Engineer: The target is a tail assembly chaperone: MAKLELDGREFDFNRVSTQDALKVKSAMMILANEKSSMQDYEKANQVLDDLAFKYLKVKNSDGNWLENIDEYAFSALFENEMAGIEIVAKFQERLKGFLNALPSFQTAEAKARLEK
The starting binder is an antibody Fv: VH: EVQLVQSGAEVKKPGESLKISCKGSGYTYDWVAIAWVRQMPGKGLEWMGMILLVDSVIRYSPSFQGQVTISADKSITTAYLQWSSLKASDTAMYYCARTDYSIDFSLGYWGQGTLVTVSS VL: DIVMTQTPLSSPVTLGQPASISCRSSQSVLLFSSHNYLSWLQQRPGQPPRLLIYKVSNRASGVPDRFSGSGAGTDFTLKISRVEAEDVGVYYCMQSASRPPTFGGGTKVEIK

This is the structural model for those sequences.
């Protein structure tokens, strides 16, 4: 498995629960739906960011994995304040096969899953 | 319970060095950042910089880069703010503040302040 | 640097009446695509600052529910529903989305 790295610092993701993977899929469906409102897009993006950081782990200089990383604390480790976009993209990529196996559903159901 | 205890007030002359401290308790080492905030007499708050104790990552406000040194001694959970040569304009109250990792990096805990007076 | 502009500079209020403090940022305070990192601090006379509100509308532990925060885009508001004597002090908004974190100029709340 290829090593995930940003600015020389190694990172990875813990195993994502099925319930949270469904939320990721729901958010991605809302973002892909041209009928979604700006509020829907904002909520979906919040959910994706929150879940990516929930499962994120980053290796410290002692070689230990650190978890439960706040997105601001993560951004302080890196020179580029936009690093979070790359983290969310890698999170989605890591889940690609699992997400493709999950059921699809209507936009209204997707919104309901995110509001829980 | 998280507590931040700062070193006592200092009266100094221009050109002297100074190192003030902020000792923490009640937290684990990992995702802790200690920020330093200046409040000049009668003025508002200014963020000076921080140290993220994971790997001692230090970030300065551009206004304070090169003016002060931020450091920490992780073994005694203490952060430091240091001047090599004080100026009269450094007269201010200096606060340390810590992230509250239960509510994000929002400076949830504050020290009592260290008054630094620099005068001839 | 993101400039934070607070109004009013001073807010004299009758006990039991509401107070409202405005904070406007010069640009977005949305970190990544997630949350607005806009906080409110209270500094009582002679005391260090105290966190009241984080991420726009979340009350910090121990903060009474008469304090509420709201806002969207670049415009944010702190409201005190019924001002009490202990609420006297200076209130600061702070953004921590972009480095360096920056504060508003402060709003002095006092009893008239």
């Amino acid at each position: 498995m290829a090593k995930l790295e940003l600015d020389g610092r190694e990172f990875d993701f813990n195993r994502v629960s099925t319930q949270d993977a469904l939320k990721v899929k729901s958010a991605m469906m809302i973002l892909a739906n041209e009928k979604s409102s700006m509020q829907d897009y904002e909520k979906a993006n919040q959910v994706l960011d929150d879940l990516a950081f929930k499962y994120l782990k980053v290796k410290n200089s002692d070689g230990n994995w650190l978890e439960n990383i706040d997105e601001y604390a993560f951004s302080a480790l890196f020179e580029n304040e936009m690093a979070g976009i790359e983290i969310v993209a890698k999170f989605q990529e890591r889940l690609k096969g699992f997400l493709n196996a999950l059921p699809s559903f209507q936009t209204a159901e997707a919104k309901a899953r995110l509001e829980k | 319970e998280v507590q931040l205890v700062q070193s006592g007030a200092e009266v100094k002359k221009p050109g002297e060095s100074l190192k003030i401290s902020c000792k923490g308790s009640g937290y684990t080492y990992d995702w802790v950042a200690i920020a330093w905030v200046r409040q000049m007499p009668g003025k508002g708050l200014e963020w000076m910089g921080m140290i993220l104790l994971v790997d001692s990552v230090i970030r300065y406000s551009p206004s304070f880069q090169g003016q002060v040194t931020i450091s920490a001694d992780k073994s005694i959970t203490t952060a430091y703010l240091q001047w090599s040569s004080l100026k009269a304009s450094d007269t201010a109250m200096y606060y340390c503040a810590r992230t509250d990792y239960s509510i994000d990096f929002s400076l949830g805990y504050w020290g009592q302040g260290t008054l630094v007076t620099v005068s001839s | 640097d993101i400039v934070m502009t607070q109004t009013p500079l001073s807010s004299p209020v009758t006990l039991g009446q509401p107070a409202s403090i405005s904070c406007r940022s010069s640009q977005s305070v949305l970190l990544f695509s997630s949350h607005n990192y806009l906080s409110w601090l209270q500094q009582r006379p002679g005391q260090p600052p105290r966190l009241l509100i984080y991420k726009v509308s979340n009350r910090a532990s121990g903060v009474p529910d008469r304090f509420s925060g709201s806002g969207a885009g670049t415009d944010f508001t702190l409201k005190i529903s019924r001002v009490e004597a202990e609420d006297v002090g200076v209130y600061y908004c702070m953004q921590s989305a972009s480095r360096p974190p920056t504060f508003g100029g402060g709003t002095k709340v006092e009893i008239k």
How does it sit?

Analyst: Every structure and outcome here is a computed prediction, with nothing measured at the bench. H: and L: mark the binder's heavy and light chains, each numbered sequentially, and unprefixed residues are the target's.

The site mixes acidic and hydrophobic residues. H:W31 lies against L66, I69, A73 and L77, while H:D55 pairs with R9. L:F32 nestles among F53, F74 and their neighbours, and H:R59 and L:R99 hydrogen-bond to the backbone between S75 and E79.

Engineer: The first round combines H:L107→V in CDR-H3 with L:Y37→R in CDR-L1. What happens?

Analyst: It ranks far better and becomes the parent sequence. The tyrosine hydrogen-bonds to E71, whereas arginine forms a salt bridge with it and also rests against Y72. Neither leucine nor valine at H:107 makes a steady contact here. Charge pairing is a plausible cause, but the two mutations arrive together, so neither can take the credit alone.

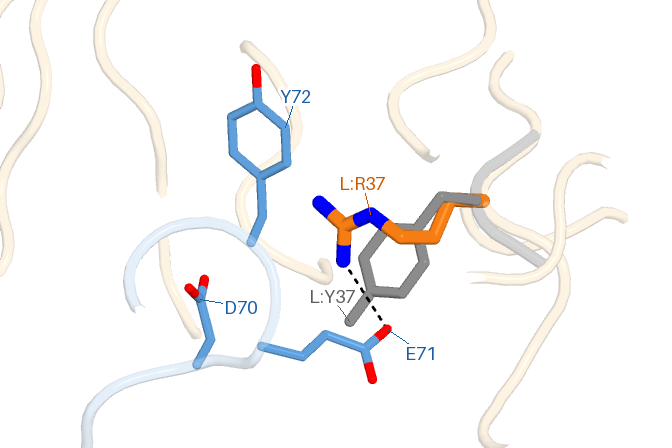
L:Y37→R beside D70, E71 and Y72, with the old side chain gray, the new one orange and target residues blue. In every panel, a dashed line is a polar contact in that particular model; a bond that most other predictions lack is treated as absent in the text.

Engineer: What about H:D55→Q in CDR-H2 with L:L31→I in CDR-L1?

Analyst: The pair ranks far worse, and the binder can no longer be placed reliably. In the parent sequence, H:D55 has its salt bridge to R9 and hydrogen bonds to S61, while L:L31 touches E71 and Y72. Glutamine removes a charge, and isoleucine branches closer to the backbone. Either could be responsible.

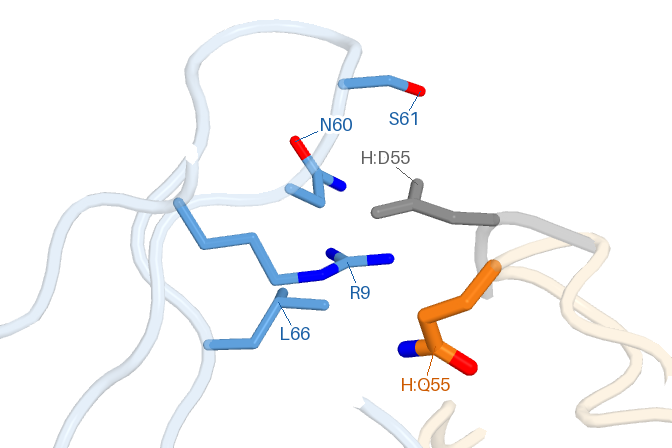
H:D55→Q, laid onto the parent's pose, near R9, N60, S61 and L66.

Engineer: And H:Y29→R, in CDR-H1?

Analyst: The ranking is about level, so the parent sequence stays. Tyrosine leans on N68 and hydrogen-bonds to its backbone, while arginine finds no lasting partner. That contact seems dispensable, and extra positive charge brings no evident benefit here.

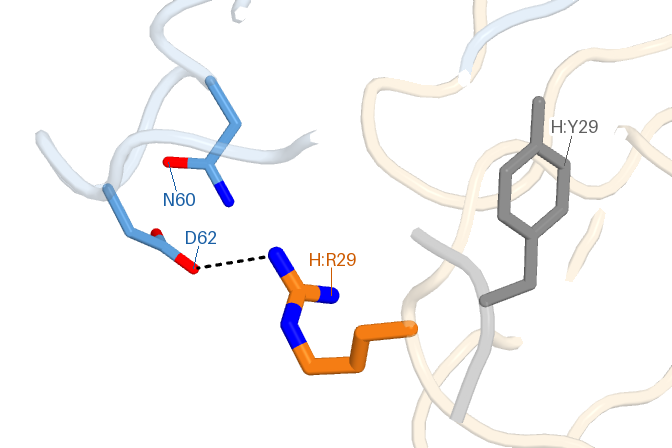
H:Y29→R near N60 and D62, with the old binder laid onto the new pose.

Engineer: Next door, how does H:D30→L fare?

Analyst: It ranks about the same and is not kept. Aspartate touches L66. Leucine might seem a natural partner for that hydrophobic side chain, but it never settles against the target, suggesting that this position contributes little.

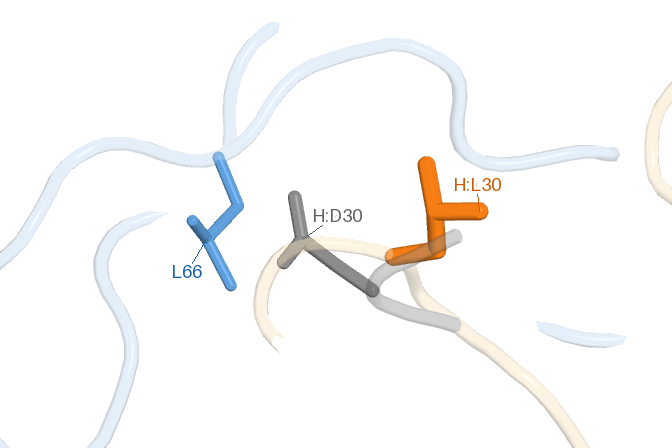
H:D30→L beside the target's L66.

Engineer: Suppose L:S33→T in CDR-L1 comes with L:S98→Y in CDR-L3.

Analyst: There is no real change in rank, and both serines stay. L:S33 touches N45 and bonds to D49 through its own backbone, whereas threonine only grazes N45. At L:98, a hydrogen bond to E81 gives way to packing against E81 and M82. Gains and losses may cancel, or both may be small.

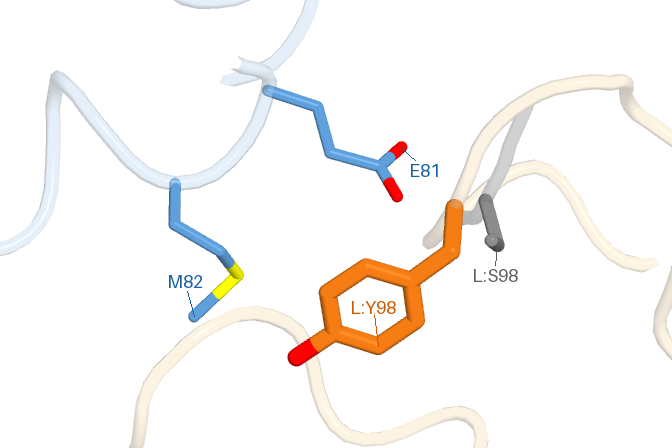
L:S98→Y alongside E81 and M82.

Engineer: What does L:L31→D do on its own?

Analyst: It ranks level with the parent sequence and is set aside. Leucine contacts E71 and Y72. Aspartate loses Y72 and puts a negative charge near E71, which should be unfavorable. New hydrogen bonds, from H:Y29 to D70 and from the L:F32 backbone to E71, may compensate.

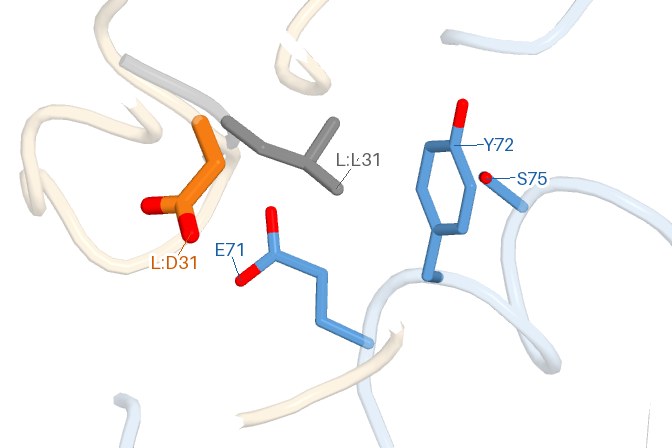
L:L31→D with E71, Y72 and S75.

Engineer: How about H:R59→K, in CDR-H2?

Analyst: That ranks far worse. Arginine hydrogen-bonds to the backbone of A76 and L77, at the end of a helix. The lysine variant has no trustworthy pose, so its contacts are unknown. Since the charge is preserved, the likely loss is arginine's reach and its flat guanidinium group, which can donate to several carbonyls at once.

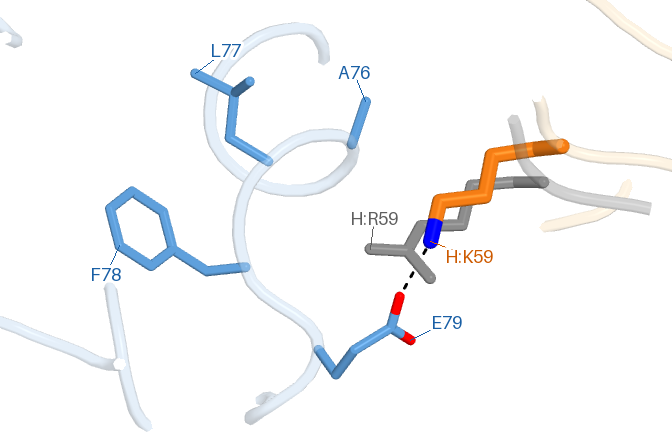
H:R59→K near A76, L77, F78 and E79.

Engineer: And L:P101→D, in CDR-L3?

Analyst: This ranks better and joins the parent sequence. Proline simply rests against Y72, whereas aspartate hydrogen-bonds to it. H:T99 and L:S96 also gain contact with Y72, although L:L31 leaves it and L:R99 loses its salt bridge to E81. Giving the tyrosine's hydroxyl a partner while surrounding its ring probably explains the gain.

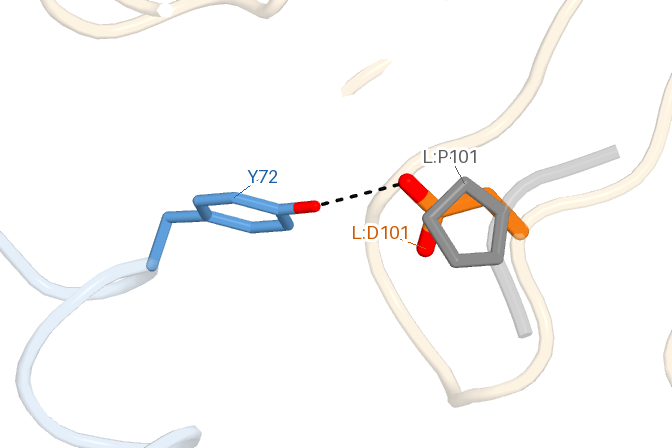
L:P101→D beside Y72.

Engineer: What comes of H:A33→M in CDR-H1 with L:F32→L in CDR-L1?

Analyst: Together they rank worse and are dropped. Methionine keeps alanine's contact with Y72 and adds A73. Leucine still reaches F53, E71 and F74, but loses the phenylalanine's contacts with S75, G84 and I85. An underfilled pocket is a reasonable guess, though the methionine could also be at fault.

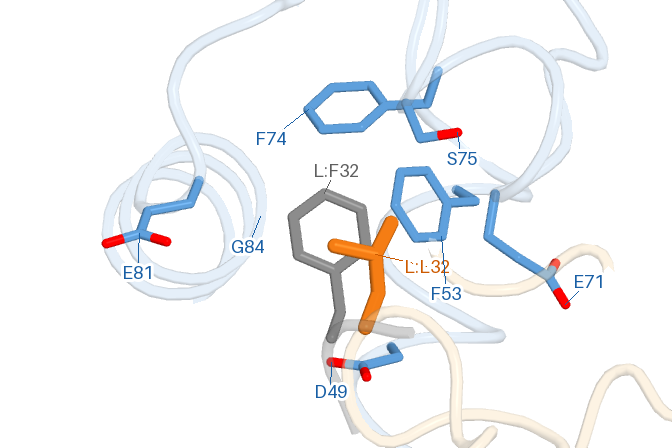
L:F32→L among D49, F53, E71, F74, S75, E81 and G84.

Engineer: Where does L:L31→Y land?

Analyst: It ranks worse, so leucine stays. Both residues touch E71 and S75, but with tyrosine present, neighbouring L:F32 loses E71, F74 and S75. The larger ring appears to disturb that phenylalanine, which would fit the smaller aspartate being tolerated earlier.

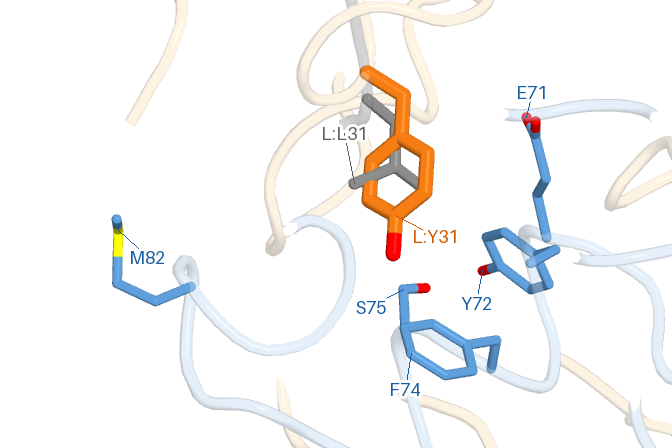
L:L31→Y with E71, Y72, F74, S75 and M82.

Engineer: Back in CDR-L3, what about L:D101→F?

Analyst: The ranking is worse, and aspartate remains. Phenylalanine lies against Y72, as proline does, but cannot make the hydrogen bond. No other contacts change, which supports the idea that a polar partner matters more here than hydrophobic bulk.

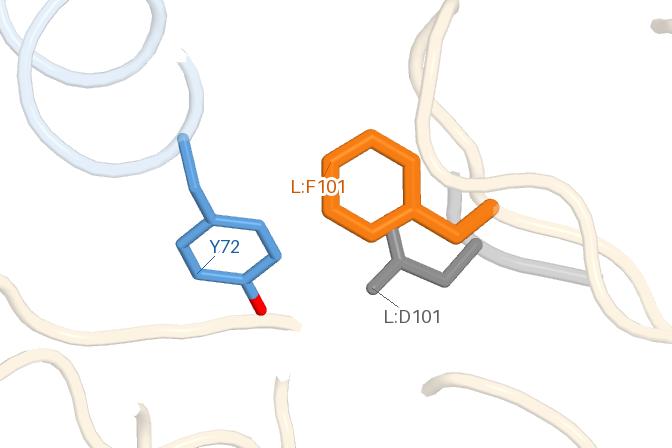
L:D101→F beside Y72.

Engineer: And H:R59→S?

Analyst: Serine ranks worse and is not adopted. It loses the bonds to the A76 and L77 backbone and the contact with E79, apparently being too short to reach. Nearby, H:M50 loses A76 and H:L52 loses A73. Both substitutions point to a need for arginine itself, though the contacts don't explain why lysine's drop is larger.

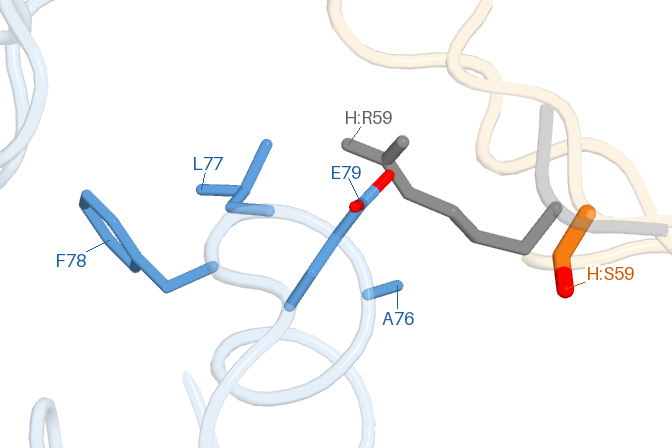
H:R59→S near A76, L77, F78 and E79.

Engineer: How does L:R99→N, in CDR-L3, compare?

Analyst: It ranks worse than the parent sequence, which stands. Arginine hydrogen-bonds to the backbone of S75, F78 and E79, and its own backbone bonds to E81. Asparagine holds none of these. Its amide can donate hydrogen bonds, but probably cannot span the distance.

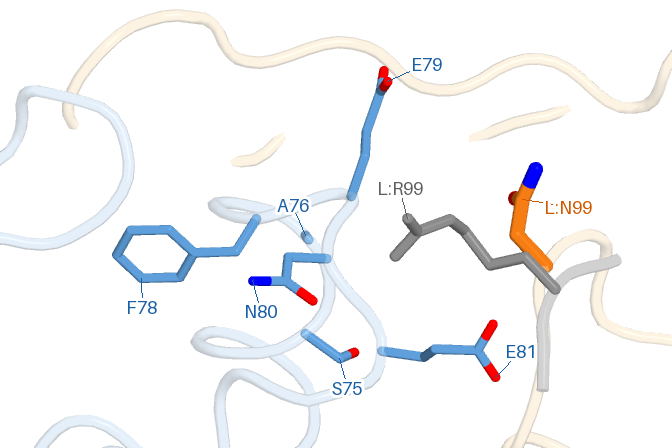
L:R99→N with S75, A76, F78, E79, N80 and E81.

Engineer: What about L:S34→K, in CDR-L1?

Analyst: The rank is essentially unchanged, so serine stays. Lysine keeps the backbone bond to Q46 and the contact with E71, adding packing against D49 and F53 and a salt bridge to D50. However, L:H35 loses its own hydrogen bond to D50 and its packing against Q46, so the loop may just be trading interactions.

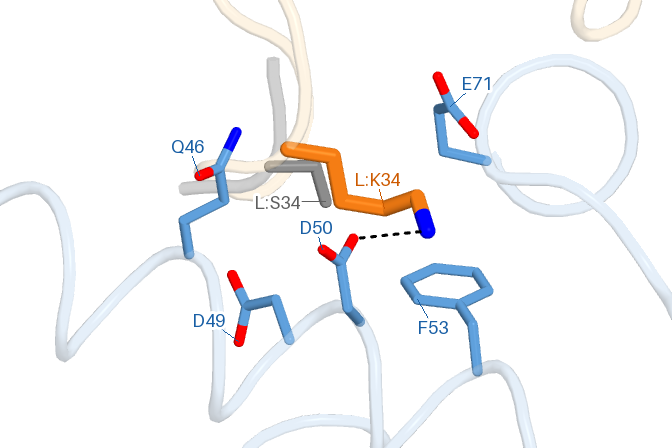
L:S34→K among Q46, D49, D50, F53 and E71.

Engineer: Which design is best overall?

Analyst: The one carrying H:L107→V, L:Y37→R and L:P101→D. It ranks far better than the start and has a confidently predicted interface, in which H:V107 also touches Y72.
Its sequence is: VH: EVQLVQSGAEVKKPGESLKISCKGSGYTYDWVAIAWVRQMPGKGLEWMGMILLVDSVIRYSPSFQGQVTISADKSITTAYLQWSSLKASDTAMYYCARTDYSIDFSVGYWGQGTLVTVSS VL: DIVMTQTPLSSPVTLGQPASISCRSSQSVLLFSSHNRLSWLQQRPGQPPRLLIYKVSNRASGVPDRFSGSGAGTDFTLKISRVEAEDVGVYYCMQSASRPDTFGGGTKVEIK

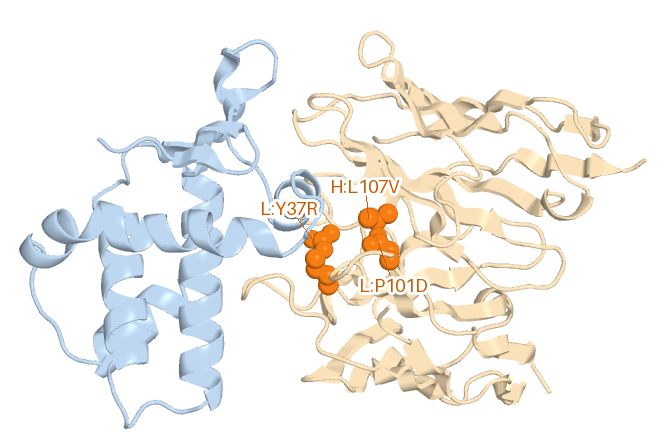
The final complex, with the target pale blue, the binder pale orange and side chains that differ from the start as orange spheres.

Engineer: So what does this target want from a binder?

Analyst: The predictions favor arginines at H:59 and L:99 to hold the backbone from S75 to E79, and a small hydrogen-bond acceptor, aspartate, at L:101 for Y72. They also favor arginine at L:37 facing E71, phenylalanine at L:32 in the pocket by F53 and F74, and aspartate at H:55 facing R9, although those three rest on paired mutations. H:W31 covers the hydrophobic patch around L66 and I69, but no round tests it.

They argue against shortening the backbone-binding arginines, even to lysine at H:59, and against aromatic rings at L:31 or L:101. Although the site is acidic, added positive charge brings no predicted gain where it finds no partner or merely takes over a neighbour's.